The target is a DUF721 domain-containing protein from Elusimicrobiota.

Target sequence: MKFGQNPKKQWRSSQELDSRFNPLHSRLNQLMILNHVWNRLVGNKSQFWVLKAVKEDTLYVKVKQAVARNELVGYRNQLIAELNKHFETPWIHKIEIQ

Starting minibinder: PPALADALLDAAEALIRALENAAEDDDDEDDDDDDDDAARVRWQRLNFLYYFFYYYKNGNFKYFLYYFLKFLAQ

Every structure and binding effect described here was computed, not measured.

## Step 1: E13Q, A39V, L49V

Together, the binder replacements E13Q, A39V and L49V were predicted to be neutral. Q13 traded a salt bridge to target R20 for a hydrogen bond, while V39 reached further than alanine to rest against target V50 and K52. Position 49 only grazed target L28 either way. The parent sequence was kept.

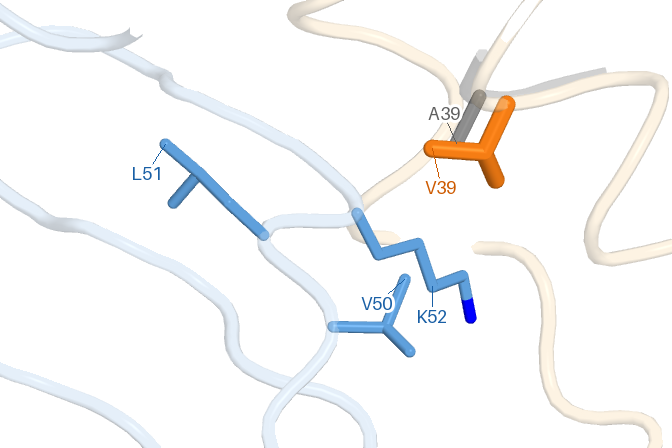
A39V beside target V50, L51 and K52, with the old side chain in gray, the new one in orange and target residues in blue. Here and below, any dashes link polar atoms that lie close in one sampled model; the text counts only contacts that most of the models share.

## Step 2: A12Q, L19I, E20K

A12Q, L19I and E20K were predicted to diminish binding sharply, and no reliable pose emerged. In the parent sequence, L19 had nestled against target L31, A53 and V54, which a β-branched isoleucine may fit less well. E20 had lain against target K55, where another lysine could be repelled.

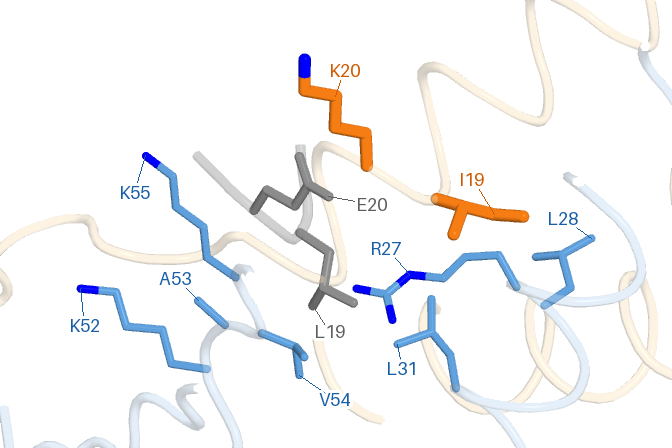
L19I and E20K laid onto the earlier pose, near target R27, L31, V54 and K55.

## Step 3: A23G, A39T, W43V

The variant with A23G, A39T and W43V scored far below the parent sequence and could not be placed with confidence. Binder W43 had spanned target L31, M32, N35, L51 and V54 and hydrogen-bonded to the L51 backbone. Valine offers neither that surface nor a side-chain donor. Glycine may also have loosened the first helix where A23 met target Y60.

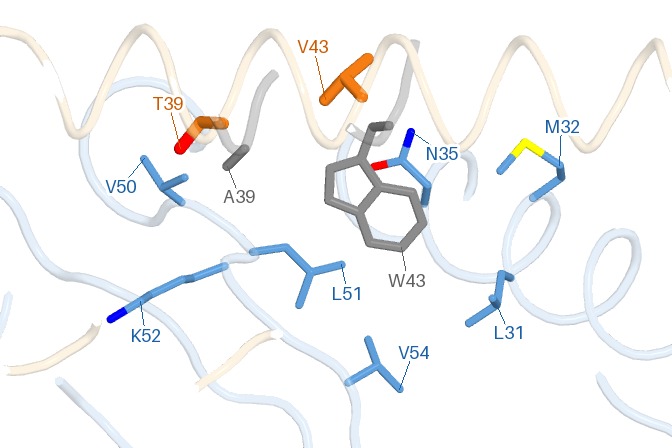
W43V and A39T laid onto the earlier pose, among target L31, M32, V50 and L51.

## Step 4: D36N, R42P, F53Y

D36N, R42P and F53Y made a much poorer predicted binder. N36 lost the salt bridge to target K64, and P42 gave up arginine's hydrogen bond to the target K52 backbone, probably straining the second helix too. Y53 found a hydrogen bond to target N22 but left L28. Binder L19 also lost its packing.

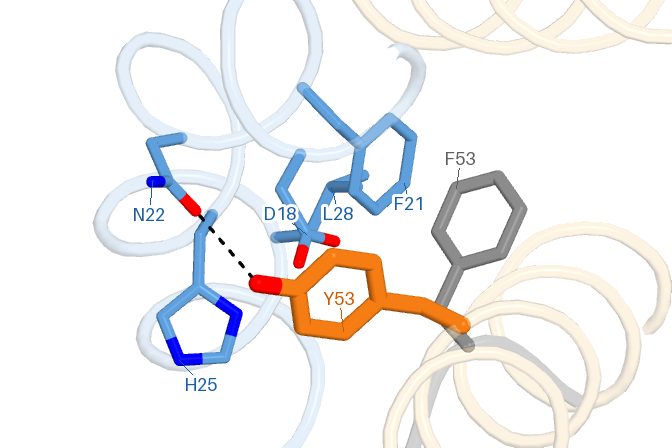
F53Y with target F21, N22, H25 and L28.

## Step 5: P1S, L9M, Y50H

P1S, L9M and Y50H were predicted to improve binding, and all three entered the parent sequence. M9 covered target R20, F21 and L24 as leucine had. The smaller H50 let go of target H25 but kept the hydrogen bond to N29, and position 1 made no lasting contact. Nearby, binder F53 reached target L24 and binder Y56 reached F21, so the benefit may have come from subtle repacking.

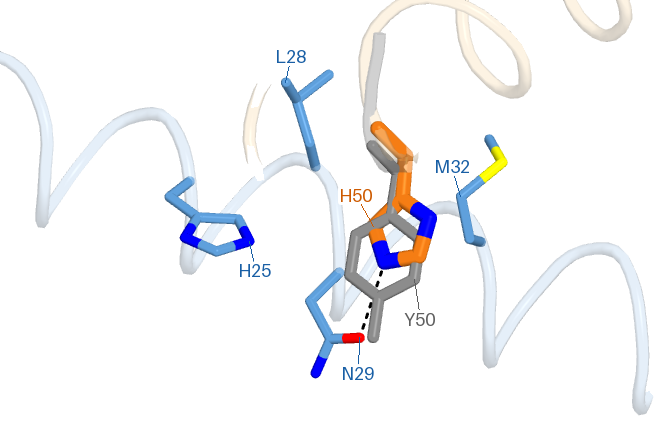
Y50H with target H25, L28, N29 and M32.

## Step 6: P2E, A5L, F61H

Adding P2E, A5L and F61H was predicted to boost binding, and this variant became the parent sequence. Where A5 had only brushed target L17, leucine lay against both L17 and F21, plausibly burying more of that hydrophobic patch. E2 added a hydrogen bond to target S13, while H61 stayed clear of the interface. Binder E20 gained a salt bridge to target R27, although H50 lost its hydrogen bond to target N29.

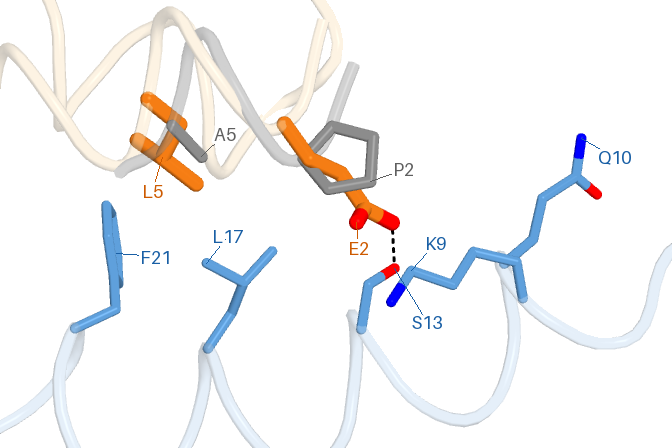
A5L and P2E near target S13, L17 and F21.

## Step 7: L19F, E24D, W43L

L19F, E24D and W43L were predicted to be strongly deleterious. D24 preserved the salt bridge to target K55, and F19 kept leucine's packing partners but lost the backbone hydrogen bond to target V54. L43 touched only target N35. Tryptophan's broad hydrophobic contact and its bond to the target backbone were gone, the likeliest source of the drop.

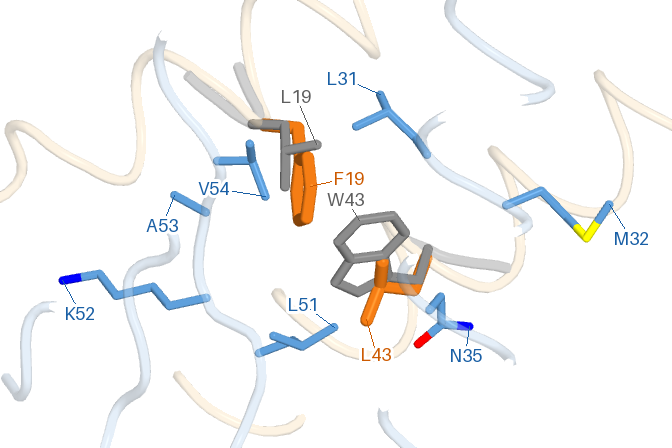
L19F and W43L with target L31, M32, N35, L51 and V54.

## Step 8: E13A, D36V, L49W

With E13A, D36V and L49W, the design scored far below the parent sequence. A13 lost the salt bridge to target R20, and V36 lost those to target K62 and K64. W49 now packed against target L28, and binder D32 paired with K62, but these gains apparently could not make up for removing acids from such a basic surface.

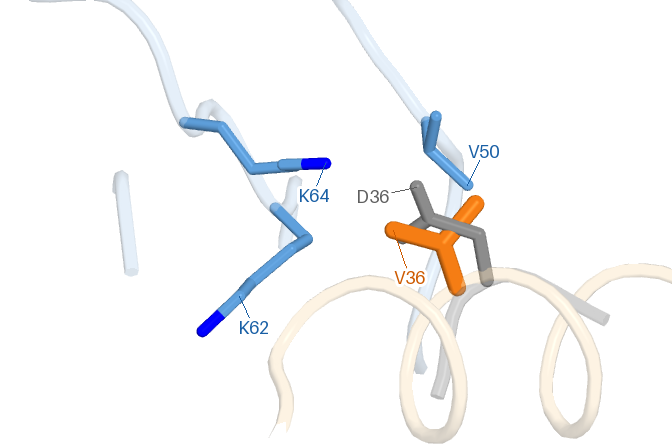
D36V with target V50, K62 and K64.

## Step 9: L5K, A22I, L46F

A large loss of binding was predicted for L5K, A22I and L46F. K5 left target L17 and brought a charge to the hydrophobic patch at F21. The larger I22 and F46 added contacts with target A53 and L31, respectively, but binder I16 came away from target L28 and L31. The extra bulk may have displaced existing packing.

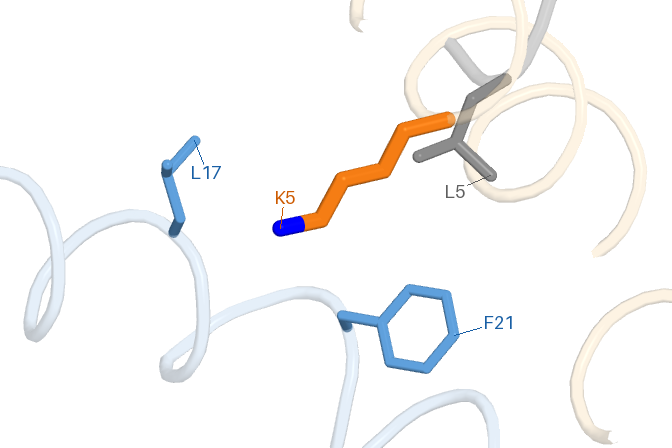
L5K with target L17 and F21.

## Step 10: M9K, E20A, D25E

M9K, E20A and D25E were predicted to impair binding severely. K9 shifted from target R20 and L24 toward L17, perhaps because its charge suits neither an arginine nor a leucine neighbor. A20 lost both the salt bridge to target R27 and the contact with K55, and E25 no longer hydrogen-bonded to target K52.

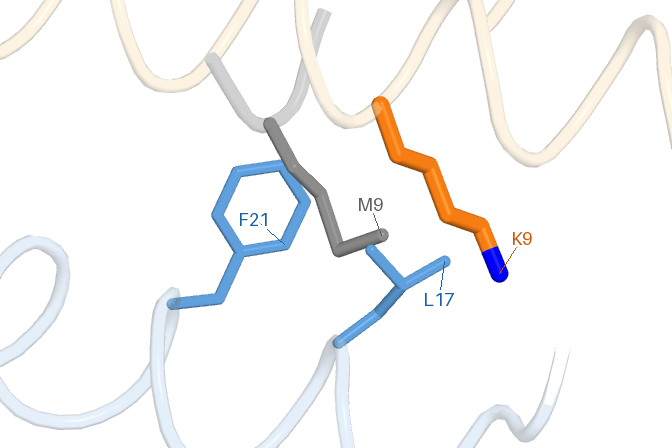
M9K near target L17 and F21, with the old binder laid onto the new pose.

## Step 11: D10G, L19M, D35E

D10G, L19M and D35E left predicted binding essentially unchanged. The flexible M19 packed against target L31, A53 and V54 much as leucine had, though without the backbone hydrogen bond, and E35 still paired with target K62. G10 gave up a salt bridge to target R20, possibly tolerable because binder E13 also engaged that arginine. The parent sequence stayed as it was.

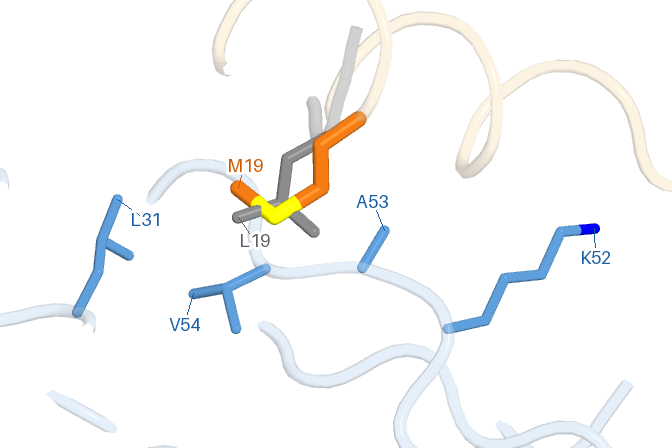
L19M with target L31, K52, A53 and V54.

## Step 12: I16L, L19Y, D36V

The combination of I16L, L19Y and D36V was a far poorer predicted binder. Both L16 and Y19 lost touch with target L31, and the tyrosine lay against K52, A53 and V54 without the backbone hydrogen bond. V36 still contacted target V50 and K64, but could not form aspartate's salt bridges.

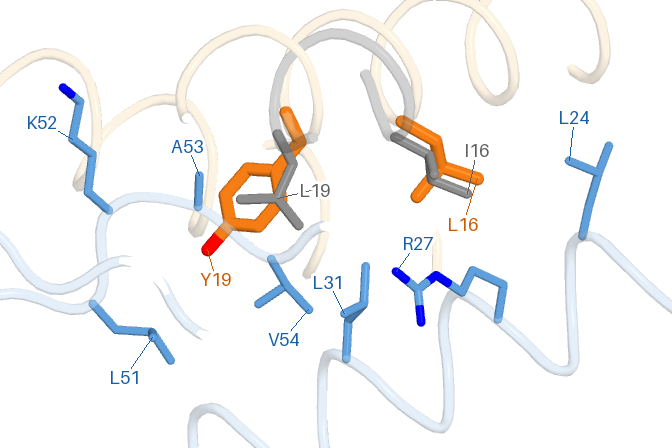
L19Y and I16L with target R27, L31, K52 and V54.

## Step 13: M9E, L19F, E24D

M9E, L19F and E24D scored below the parent sequence. E9 kept only target L24, and binder D10 and E13 both lost their salt bridges to target R20. F19 held the backbone hydrogen bond to target V54 but lost its packing, while D24 still paired with target K55. Step 7 shared L19F and E24D and fell further, suggesting that W43L cost more than M9E.

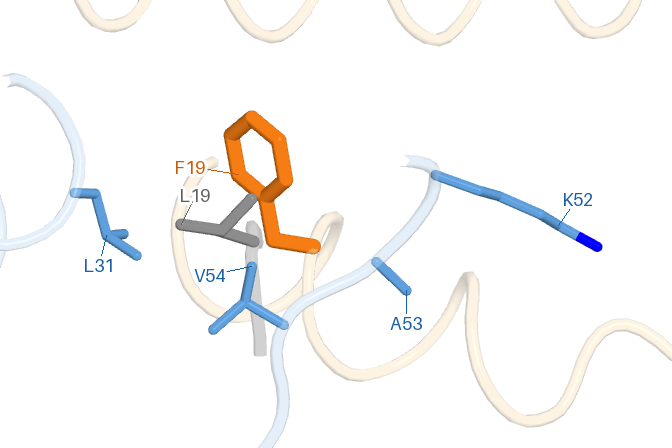
L19F beside target L31, K52, A53 and V54.

## Step 14: D10N, A12D, E24Y

D10N, A12D and E24Y were predicted to diminish binding greatly, leaving no trustworthy pose. The replacements removed the acids that had paired with target R20 and K55, and put a charge where A12 had rested on target L24. Since step 11 tolerated losing D10, the other two are the likelier causes.

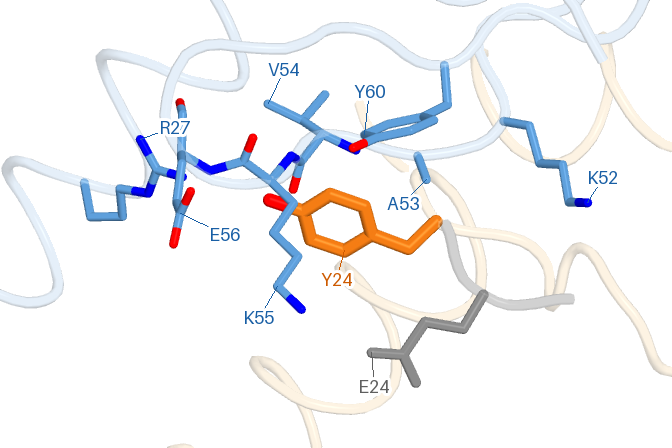
E24Y laid onto the earlier pose, near target K52, K55 and Y60.

## Step 15: E2N, L19W, A23S

The E2N, L19W and A23S variant scored far below the parent sequence. N2 lost the hydrogen bond to target S13, and S23 kept target Y60 and Q98 but not K55. W19 retained its backbone hydrogen bond yet no longer packed against target L31 or V54, as though the ring were too large for leucine's niche.

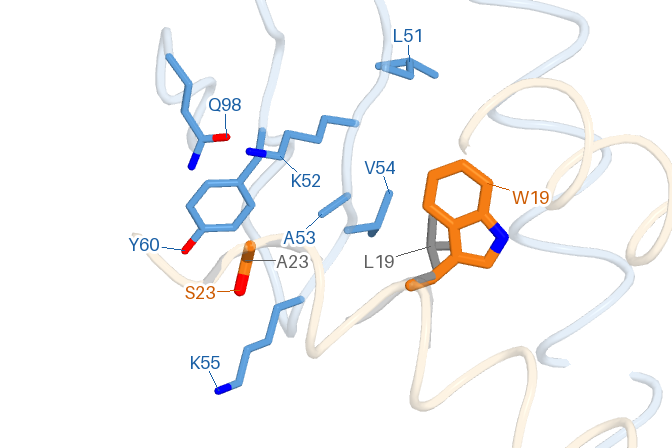
L19W and A23S with target K52, A53, V54, Y60 and Q98.

## Step 16: L19A, E24R, F53S

L19A, E24R and F53S were predicted to be deleterious. A19 kept the backbone hydrogen bond to target V54 but was too short to pack. R24 reversed the charge that had attracted target K55. S53 hydrogen-bonded to target H25, but could not reach L24 and L28 as the phenyl ring had.

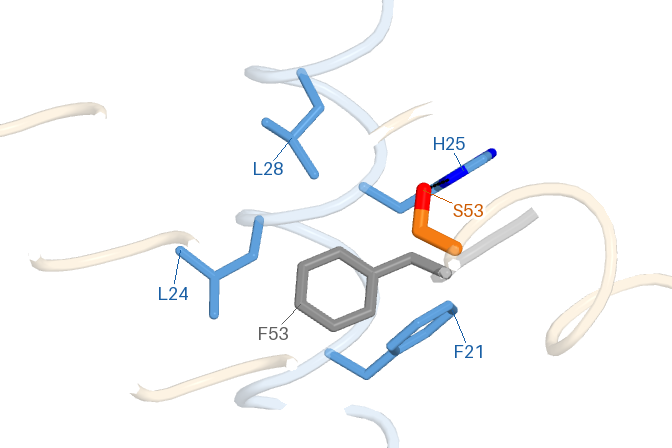
F53S with target F21, L24, H25 and L28.

## Step 17: E20L, D32R, R42Y

Predicted binding was greatly impaired by E20L, D32R and R42Y, and the binder shifted on the target. L20 exchanged its salt bridge for packing against target L24, R27 and L28. R32 lost contact with target K62, plausibly through repulsion. Y42 hydrogen-bonded to the target backbone at V54 instead of K52.

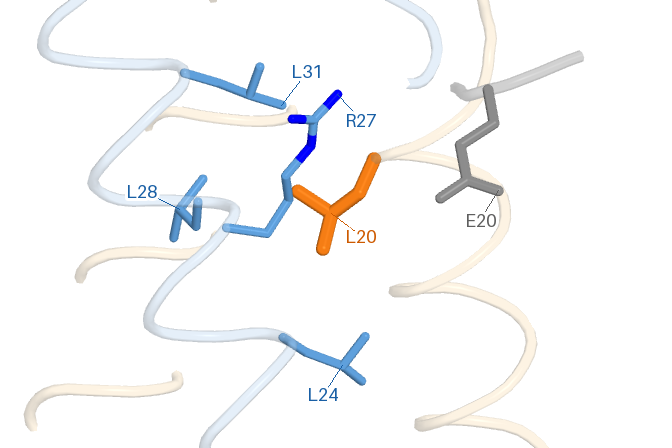
E20L near target L24, R27 and L28, with the old binder laid onto the new pose.

## Step 18: A23Y, D26Q, F53I

A23Y, D26Q and F53I gave a poorer predicted binder. Y23 added a hydrogen bond to target K55, but binder E24 lost its salt bridge to that lysine. Position 26 had no stable contact before or after. I53 touched only target F21, giving up the L24, H25 and L28 contacts of phenylalanine.

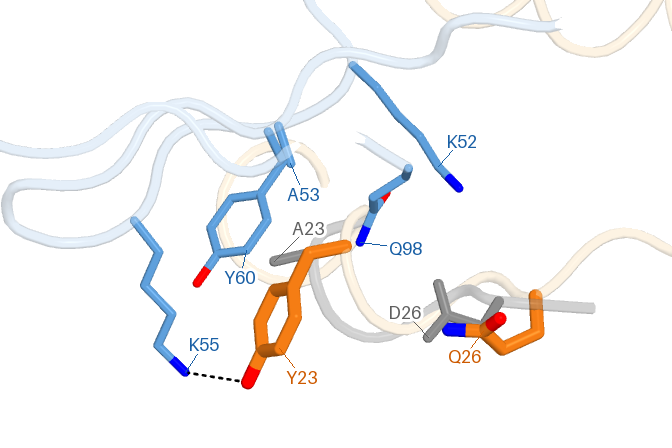
A23Y and D26Q near target K52, K55, Y60 and Q98.

## What the target wants

The best design came from step 6 and carried P1S, P2E, A5L, L9M, Y50H and F61H. It was a better predicted binder than the starting sequence, with a confidently modelled interface.

Final sequence: SEALLDALMDAAEALIRALENAAEDDDDEDDDDDDDDAARVRWQRLNFLHYFFYYYKNGNHKYFLYYFLKFLAQ

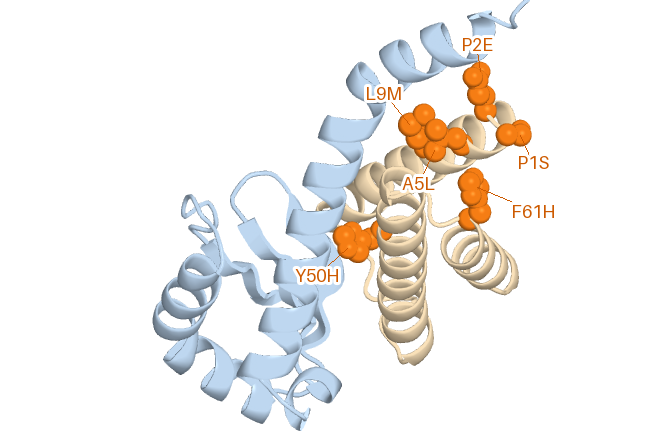
The final complex, with the target in pale blue, the binder in pale orange and side chains that differ from the start as orange spheres.

Replacements always came in groups, so preferences at single positions are inferences. The predictions favor a continuous hydrophobic face along target L17, F21, L24, L28, L31 and M32. On the binder, that means leucine at 5, methionine or leucine at 9, alanine at 12, isoleucine at 16 and phenylalanine at 53. Tryptophan at 43 and leucine or methionine at 19 are favored where the target's helix meets its strand at L51 to V54.

Around that core, the predictions favor acids facing the target's basic residues: binder E20 toward R27, E24 toward K55, and D36 toward K62 and K64. Binder R42 adds a hydrogen bond to the target backbone. There appears to be more freedom around target R20, where either D10G or E13Q was tolerated.

The predictions argue against charges at binder positions 5, 9 and 12, shrinking W43 or F53, removing the acids at 20, 24 and 36, and placing an aromatic, β-branched or very small side chain at 19.